# Pairing a minibinder with the strands of a DUF1330 protein

A site made largely of β-strands poses an awkward chemical problem: exposed backbone needs hydrogen-bond partners, while neighbouring side chains mix greasy patches with charges that are costly to bury. Here that surface belonged to a DUF1330 domain-containing protein from Actinomycetota, and its partner was a 78-residue minibinder. All structures and outcomes below were predicted by a model, and none was measured.

Target sequence: MGADSRIELTVRLWSTGAAERFAEYLDRLTSLLPRHRGEVARRIDSVEGGPGEPDTVLVLAFPDATAIDGFLRDPARADFEELAGQAITRSLITDGRTRVDPDEPATLHELRPDQP

Starting binder: MEVTARARRVFGGRLYEATVTVRDPEVVYVMVDVEENEIVFFIADADDEEVTFIIIRRNPDGSVTVTRFEGRTRDYRL

Here is the predicted structure of the unmutated complex.
């Protein structure tokens, strides 16, 4: 029953630019996951930093909605509220699902330097 | 209306181009998970209400895997 009923949250995080504070914030936030049976399924960091681009996207996986609620309402989050204000300017939480798309419109190719 | 979005990234000293066709895009930005050897197209609408991201992964054997995540932004409270 576990993996087929997993619920994923996508967390978009925008940094203030204080890189050490941001790293510390991520460590503190993700350290709360195990006691709610949650885990970081994926972490994606920005490379180019385009307009509106989050600095980090976390995909968090939980077994059910009770676990998500426990994580989101965990009073330990108050312990690093000041750090959060120093580390991030914005966060957005999105729930959803992942799927494989067999006839996807996407491709990936290596480019050779002198190719016309 | 369909738009082709392109992104170029260097992995292991080699230049790659990812191409994705997107219907009515509002915002397209590209993020890289270097340790997973993936290029991620993160597509969001103008008000961030709906999120789609497309993960294009180059597998160790040279094949490509494409996955899609679709979701909606929610107000979560503590």
């Amino acid at each position: 029953m576990g993996a087929d009923s997993r619920i994923e949250l996508t967390v978009r995080l925008w940094s203030t630019g204080a890189a050490e504070r941001f790293a510390e914030y991520l460590d503190r936030l993700t350290s709360l996951l195990p006691r709610h049976r949650g885990e970081v399924a994926r972490r994606i960091d920005s490379v180019e930093g385009g307009p509106g681009e989050p600095d980090t996207v976390l995909v968090l996986a939980f077994p059910d909605a009770t676990a998500i609620d426990g994580f989101l309402r965990d009073p330990a989050r108050a312990d690093f509220e000041e750090l959060a204000g120093q580390a991030i300017t914005r966060s957005l939480i999105t729930d959803g699902r992942t799927r494989v798309d067999p006839d996807e419109p996407a491709t990936l190719h290596e480019l050779r330097p002198d190719q016309p | 209306m369909e738009v082709t979005a392109r992104a170029r990234r260097v992995f292991g000293g080699r230049l790659y181009e990812a191409t994705v066709t997107v219907r009515d895009p509002e915002v397209v930005y590209v993020m890289v998970d270097v340790e997973e050897n993936e290029i991620v197209f993160f597509i969001a609408d103008a008000d961030d209400e709906e999120v789609t991201f497309i993960i294009i992964r180059r597998n160790p054997d040279g094949s490509v895997t494409v996955t899609r995540f679709e979701g909606r932004t929610r107000d979560y409270r503590l």

Each variant was built on the current lead, initially the starting binder. Target residues are always marked as such, and all others belong to the binder.

## 1. L15E/F69L

L15 touched target L111 and paired with its backbone, while F69 lay against target R97 and T98. The variant ranked about the same and was not kept. E15 preserved both interactions, probably because backbone pairing asks little of the side chain. The smaller L69 retained only target T98.

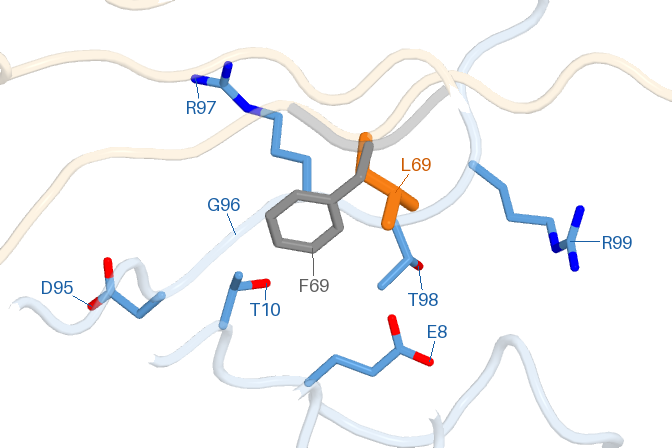
F69L near target R97 and T98, with the old side chain gray, the new one orange and target residues blue. In every panel, a dashed line is a polar contact in that particular model; a bond that most other predictions lack is treated as absent in the text.

## 2. A18T/Y29H

A18 grazed target T107 and L108, and Y29 covered the target loop at G52, E53 and P54. This pair was predicted to bind worse and was dropped. No reliable pose emerged. Histidine may cover the loop less well, but either mutation could be responsible.

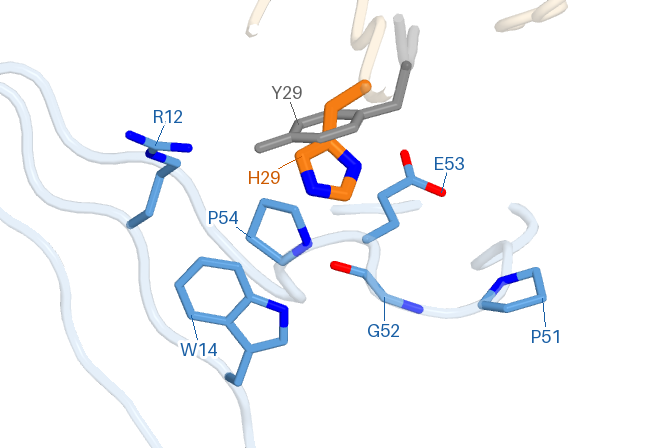
Y29H beside target G52, E53 and P54.

## 3. Y76E/R77T

In the binder's tail, Y76 rested on target L72 and I93, and R77 had no stable partner. The variant ranked better and became the current lead. E76 gave up most of that packing, but T77 made a backbone hydrogen bond to target R77, and R74 settled against target I93. A less positive tail may suit the nearby target arginine.

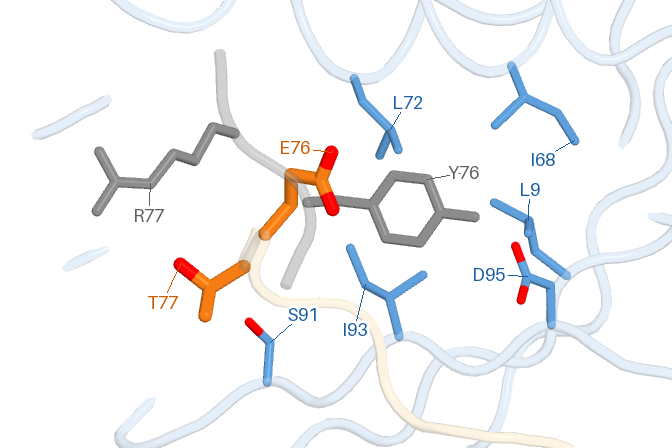
Y76E/R77T with target L72, S91 and I93.

## 4. Y29L/V51R

Y29 contacted target E53 and P54, while V51 on strand 5 met target T94. The predicted effect was strongly negative, so the lead stood. The complex could not be placed with confidence. Losing the aromatic ring and crowding a long cation into a valine's space are both plausible causes.

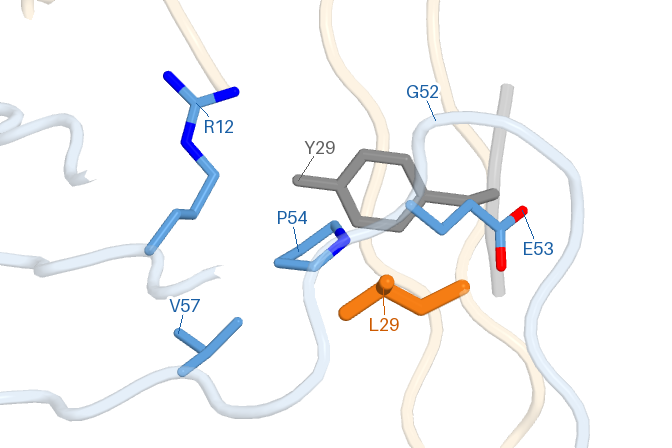
Y29L next to target G52, E53 and P54.

## 5. G71L/T77R

G71 on strand 6 skimmed target T94, D95 and G96, and T77 hydrogen-bonded to target R77. The variant ranked far worse and was discarded. Without a trustworthy pose, I can only suggest that leucine crowded the paired strands or that the restored arginine upset the tail.

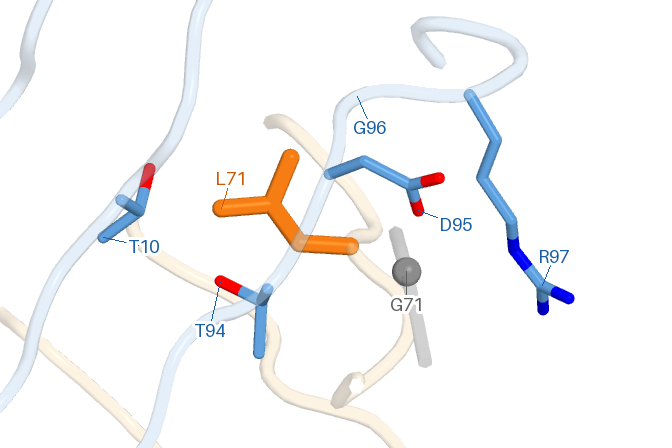
G71L alongside target T94, D95 and G96.

## 6. D24G/E49K/F53Q/T67K

Loop residues D24 and E49 had no lasting target contacts. F53 leaned on target T10, and T67 brushed target T98, R99 and V100. Together the mutations were predicted to be advantageous, and all four were carried forward.

Q53 hydrogen-bonded to target T10 and R42, and K67 packed along target T98 to V100, although the salt bridge from E38 to target R42 was lost. An amide plausibly suits that polar spot, and lysine offers more reach than threonine. G24 and K49 stayed out of contact, but no mutation was tested alone.

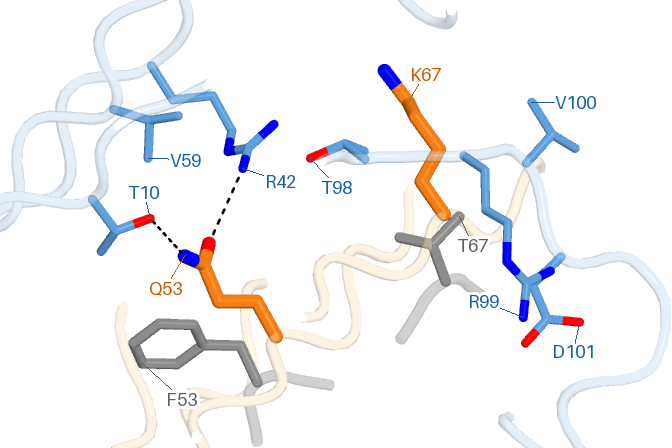
F53Q/T67K with target T10, R42, T98, R99 and V100.

## 7. R8M/D33M

R8 lay on target L111, while D33 on strand 3 scarcely reached target R42 and R43. The changes were predicted to be tolerated, with no gain, and the lead stayed. M8 kept its contact, suggesting that a long nonpolar chain suffices there. M33 found target I44, but contacts with target E104 disappeared elsewhere.

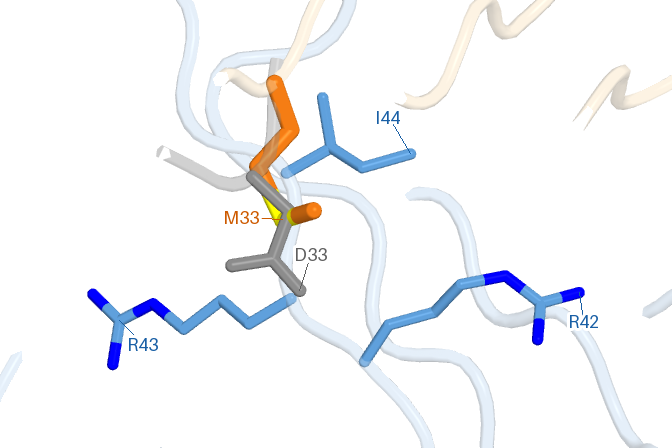
D33M near target R42, R43 and I44.

## 8. R8A/L15F/E17I/K67D

R8, L15 and E17 surrounded target L111, with the backbones of L15 and E17 bonded to target L111 and H109. K67 lay along target T98 to V100. This variant was predicted to bind far worse and was rejected. The pose shifted, and all four positions lost steady contact. Disrupting two patches at once probably loosened the hold on the target's C-terminal stretch.

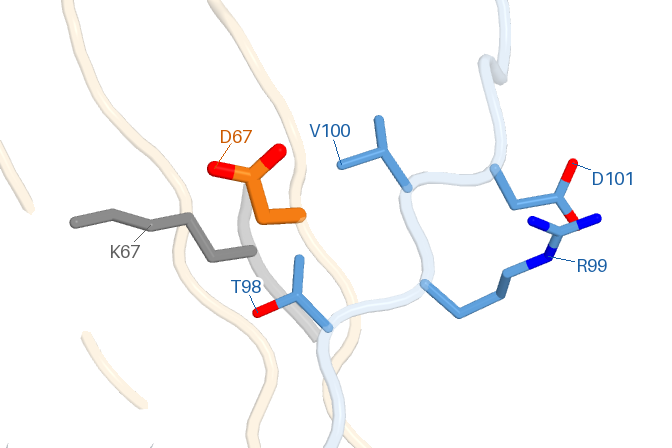
K67D beside target T98, R99, V100 and D101.

## 9. D33Y/V40D

D33 sat at the fringe of target R42 and R43, and V40 on strand 4 touched target I44. The pair was predicted to be severely damaging and was not kept. No dependable pose was found. A carboxylate against isoleucine would be costly to desolvate, though the bulky tyrosine may also have contributed.

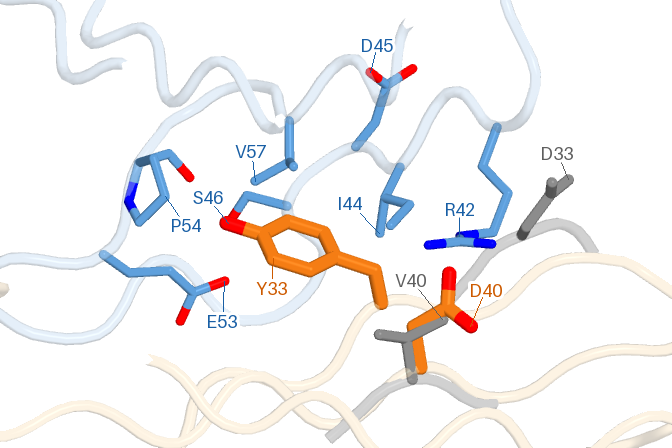
D33Y/V40D laid onto the earlier design's pose, near target R42, I44 and D45.

## 10. E26R/E36N

Neither E26 on strand 3 nor E36 in a loop contacted the target consistently. The variant ranked far better and took over as the current lead. R26 remained unengaged, and N36 only grazed target A41. Elsewhere, F11 gained packing with target L108, and V32 paired with the backbone of target D45 and touched target V47.

The mutated residues' own contacts do not explain so large a gain. Removing two negative charges may have eased the approach to an acidic target.

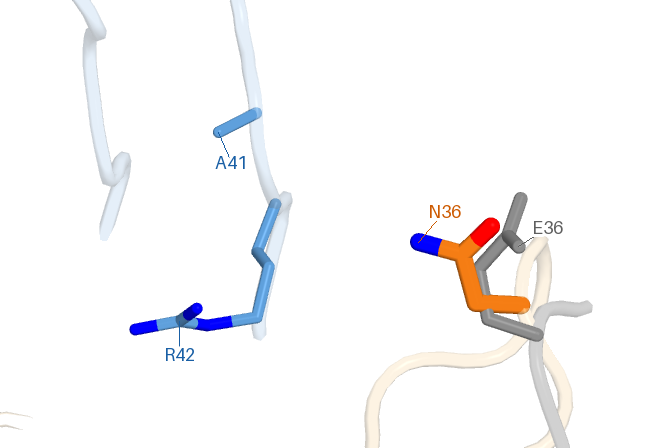
E36N near target A41 and R42.

## 11. F11K/V34R/N36L/R72V

F11 rested on target L108, V34 and N36 lightly touched target R43 and A41 respectively, and R72 paired with the backbone of target D95. The predicted effect was large and negative, leaving the lead unchanged. V72 kept its backbone bond, but the other three lost contact, and L15 let go of target L111. Replacing a hydrophobic ring with lysine may have helped release that segment.

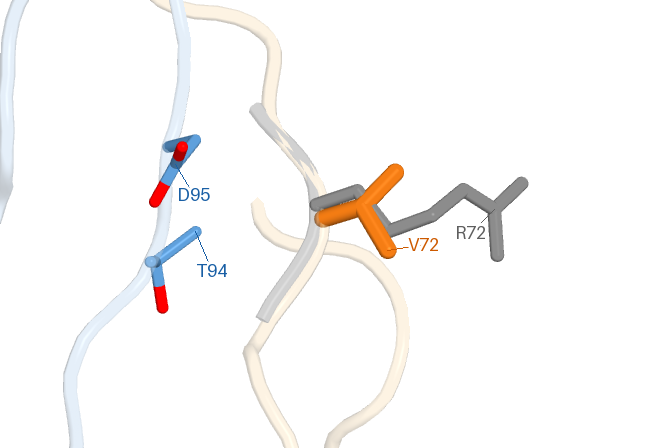
R72V opposite target T94 and D95.

## 12. N36F/Q53N/G71A/R72K

N36 bordered target A41, and Q53 hydrogen-bonded to target T10 and R42. G71 skirted target T94 to G96, next to R72's backbone bond with target D95. Predicted binding was far worse, and the set was dropped. The pose was too uncertain to read. Asparagine may fall short of glutamine's partners, and position 71 may lack room for a side chain.

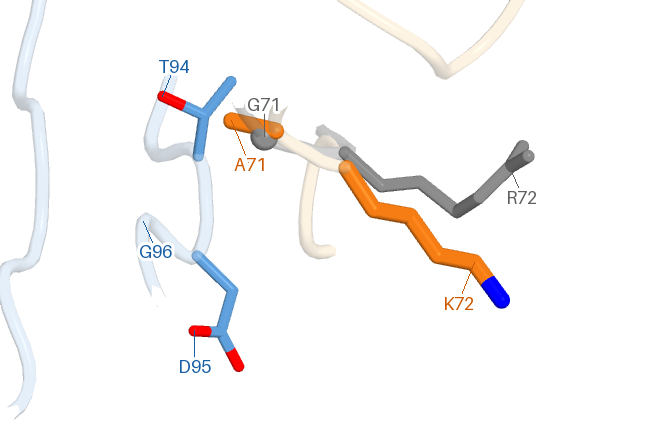
G71A/R72K with target T94, D95 and G96.

## 13. K67T/F69R

On strand 6, K67 covered target T98 to V100, and F69 nestled among target T10, T94, G96 and R97. The variant ranked far worse and was set aside. T67 made only glancing contact, while R69 formed a salt bridge with target E8 and hydrogen bonds to target E8 and T98. These polar links apparently could not repay the lost packing.

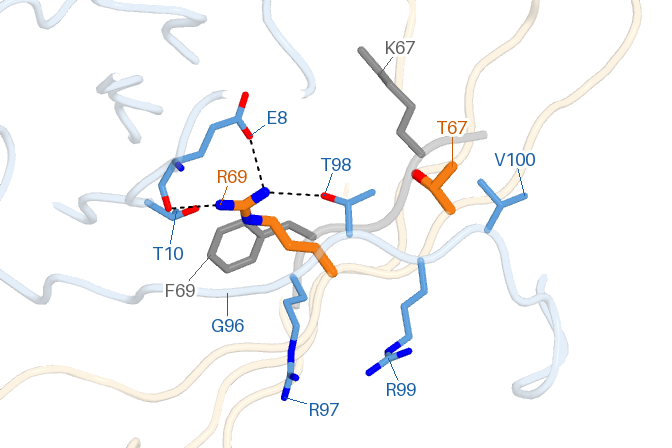
K67T/F69R among target E8, T10 and G96 to V100.

## 14. L15E/T19S

On strand 2, L15 and T19 paired with the backbones of target L111 and T107. The ranking was essentially unchanged, as was the lead. Both backbone bonds survived, and S19 added a hydrogen bond to target T107. As in variant 1, this edge seemed to rely mainly on its backbone.

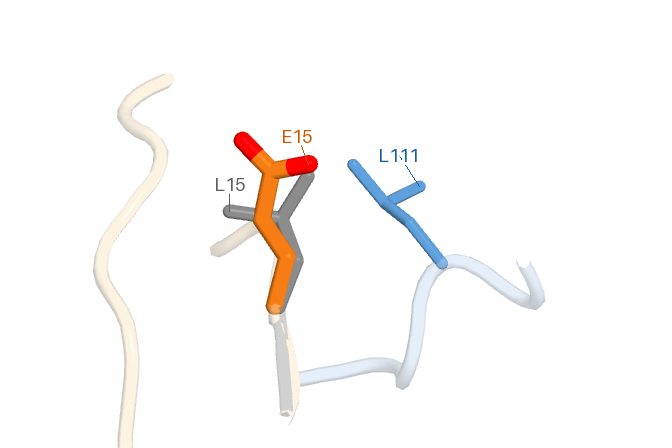
L15E against target L111.

## 15. A46E/K67T/E76Y/T77R

A46 had no regular target partner, and K67 lay along target T98 to V100. In the tail, E76 brushed target L72 and I93, and T77 touched target S91. The combination was predicted to be highly damaging and was not adopted.

Y76 regained packing and added hydrogen bonds, but T67 lost target V100, R77 made only marginal contact and E46 made none. The bonds from V32 to target D45 and Q53 to target R42 also vanished. Those scattered losses probably outweighed the local gain.

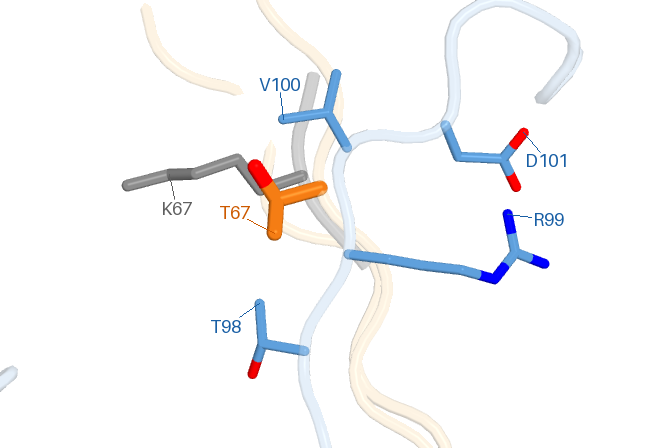
K67T next to target T98, R99 and V100.

## 16. R8F/I56M

R8 contacted target L111, and I56 on strand 5 contacted target L108. The variant ranked worse and was not retained. F8 kept its partner and M56 spread across target A106 to L108, yet V32 lost target D45 and V47. The new side chains may have nudged the binder off that distant strand.

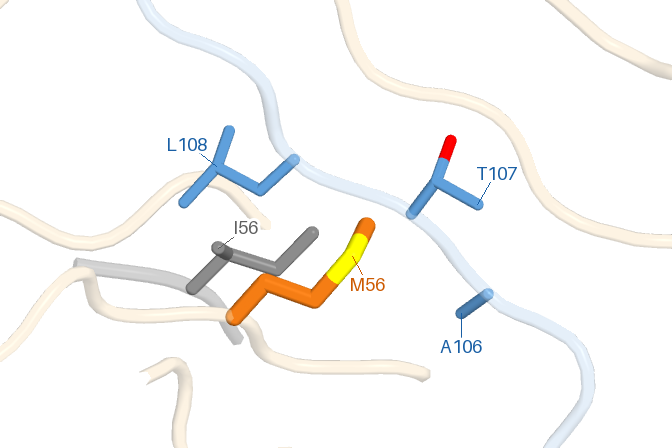
I56M with target A106, T107 and L108.

## The best design and what this target wants

Variant 10 was the overall best and ranked far better than the start. It carried D24G/E26R/E36N/E49K/F53Q/T67K/Y76E/R77T.

Final binder: MEVTARARRVFGGRLYEATVTVRGPRVVYVMVDVENNEIVFFIADADDKEVTQIIIRRNPDGSVTVKRFEGRTRDETL

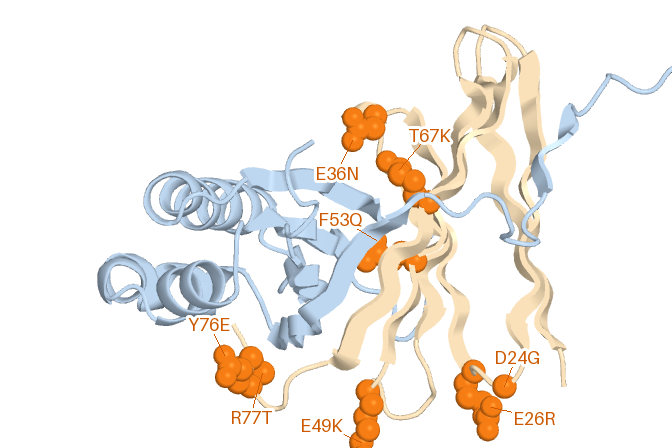
The final complex, with the target pale blue, the binder pale orange and side chains that differ from the start as orange spheres.

The predictions favored extensive backbone pairing: binder positions 15, 17 and 19 along target T107 to L111, the even positions from 66 to 74 along target I93 to D101, and position 32 against target D45. Positions 15 and 19 accepted glutamate and serine with that pairing intact.

Around this framework, the favored design placed hydrophobic F11 and I56 on target L108, M31 and V40 on target I44, and aromatic rings at 29 and 69. Polar sites were met by Q53 at target T10 and R42, and by D48 at target R12 and R90. The predictions also favored a long lysine at 67, the E76/T77 tail, and R26/N36 in place of two glutamates.

They argued against charge at 11, 40, 51 or 69, a side chain at 71, a shorter residue at 67, and a return to arginine at 77. Each of these came with other mutations, so the individual warnings remain inferences. Extra local contacts were not enough when packing or strand pairing elsewhere was lost.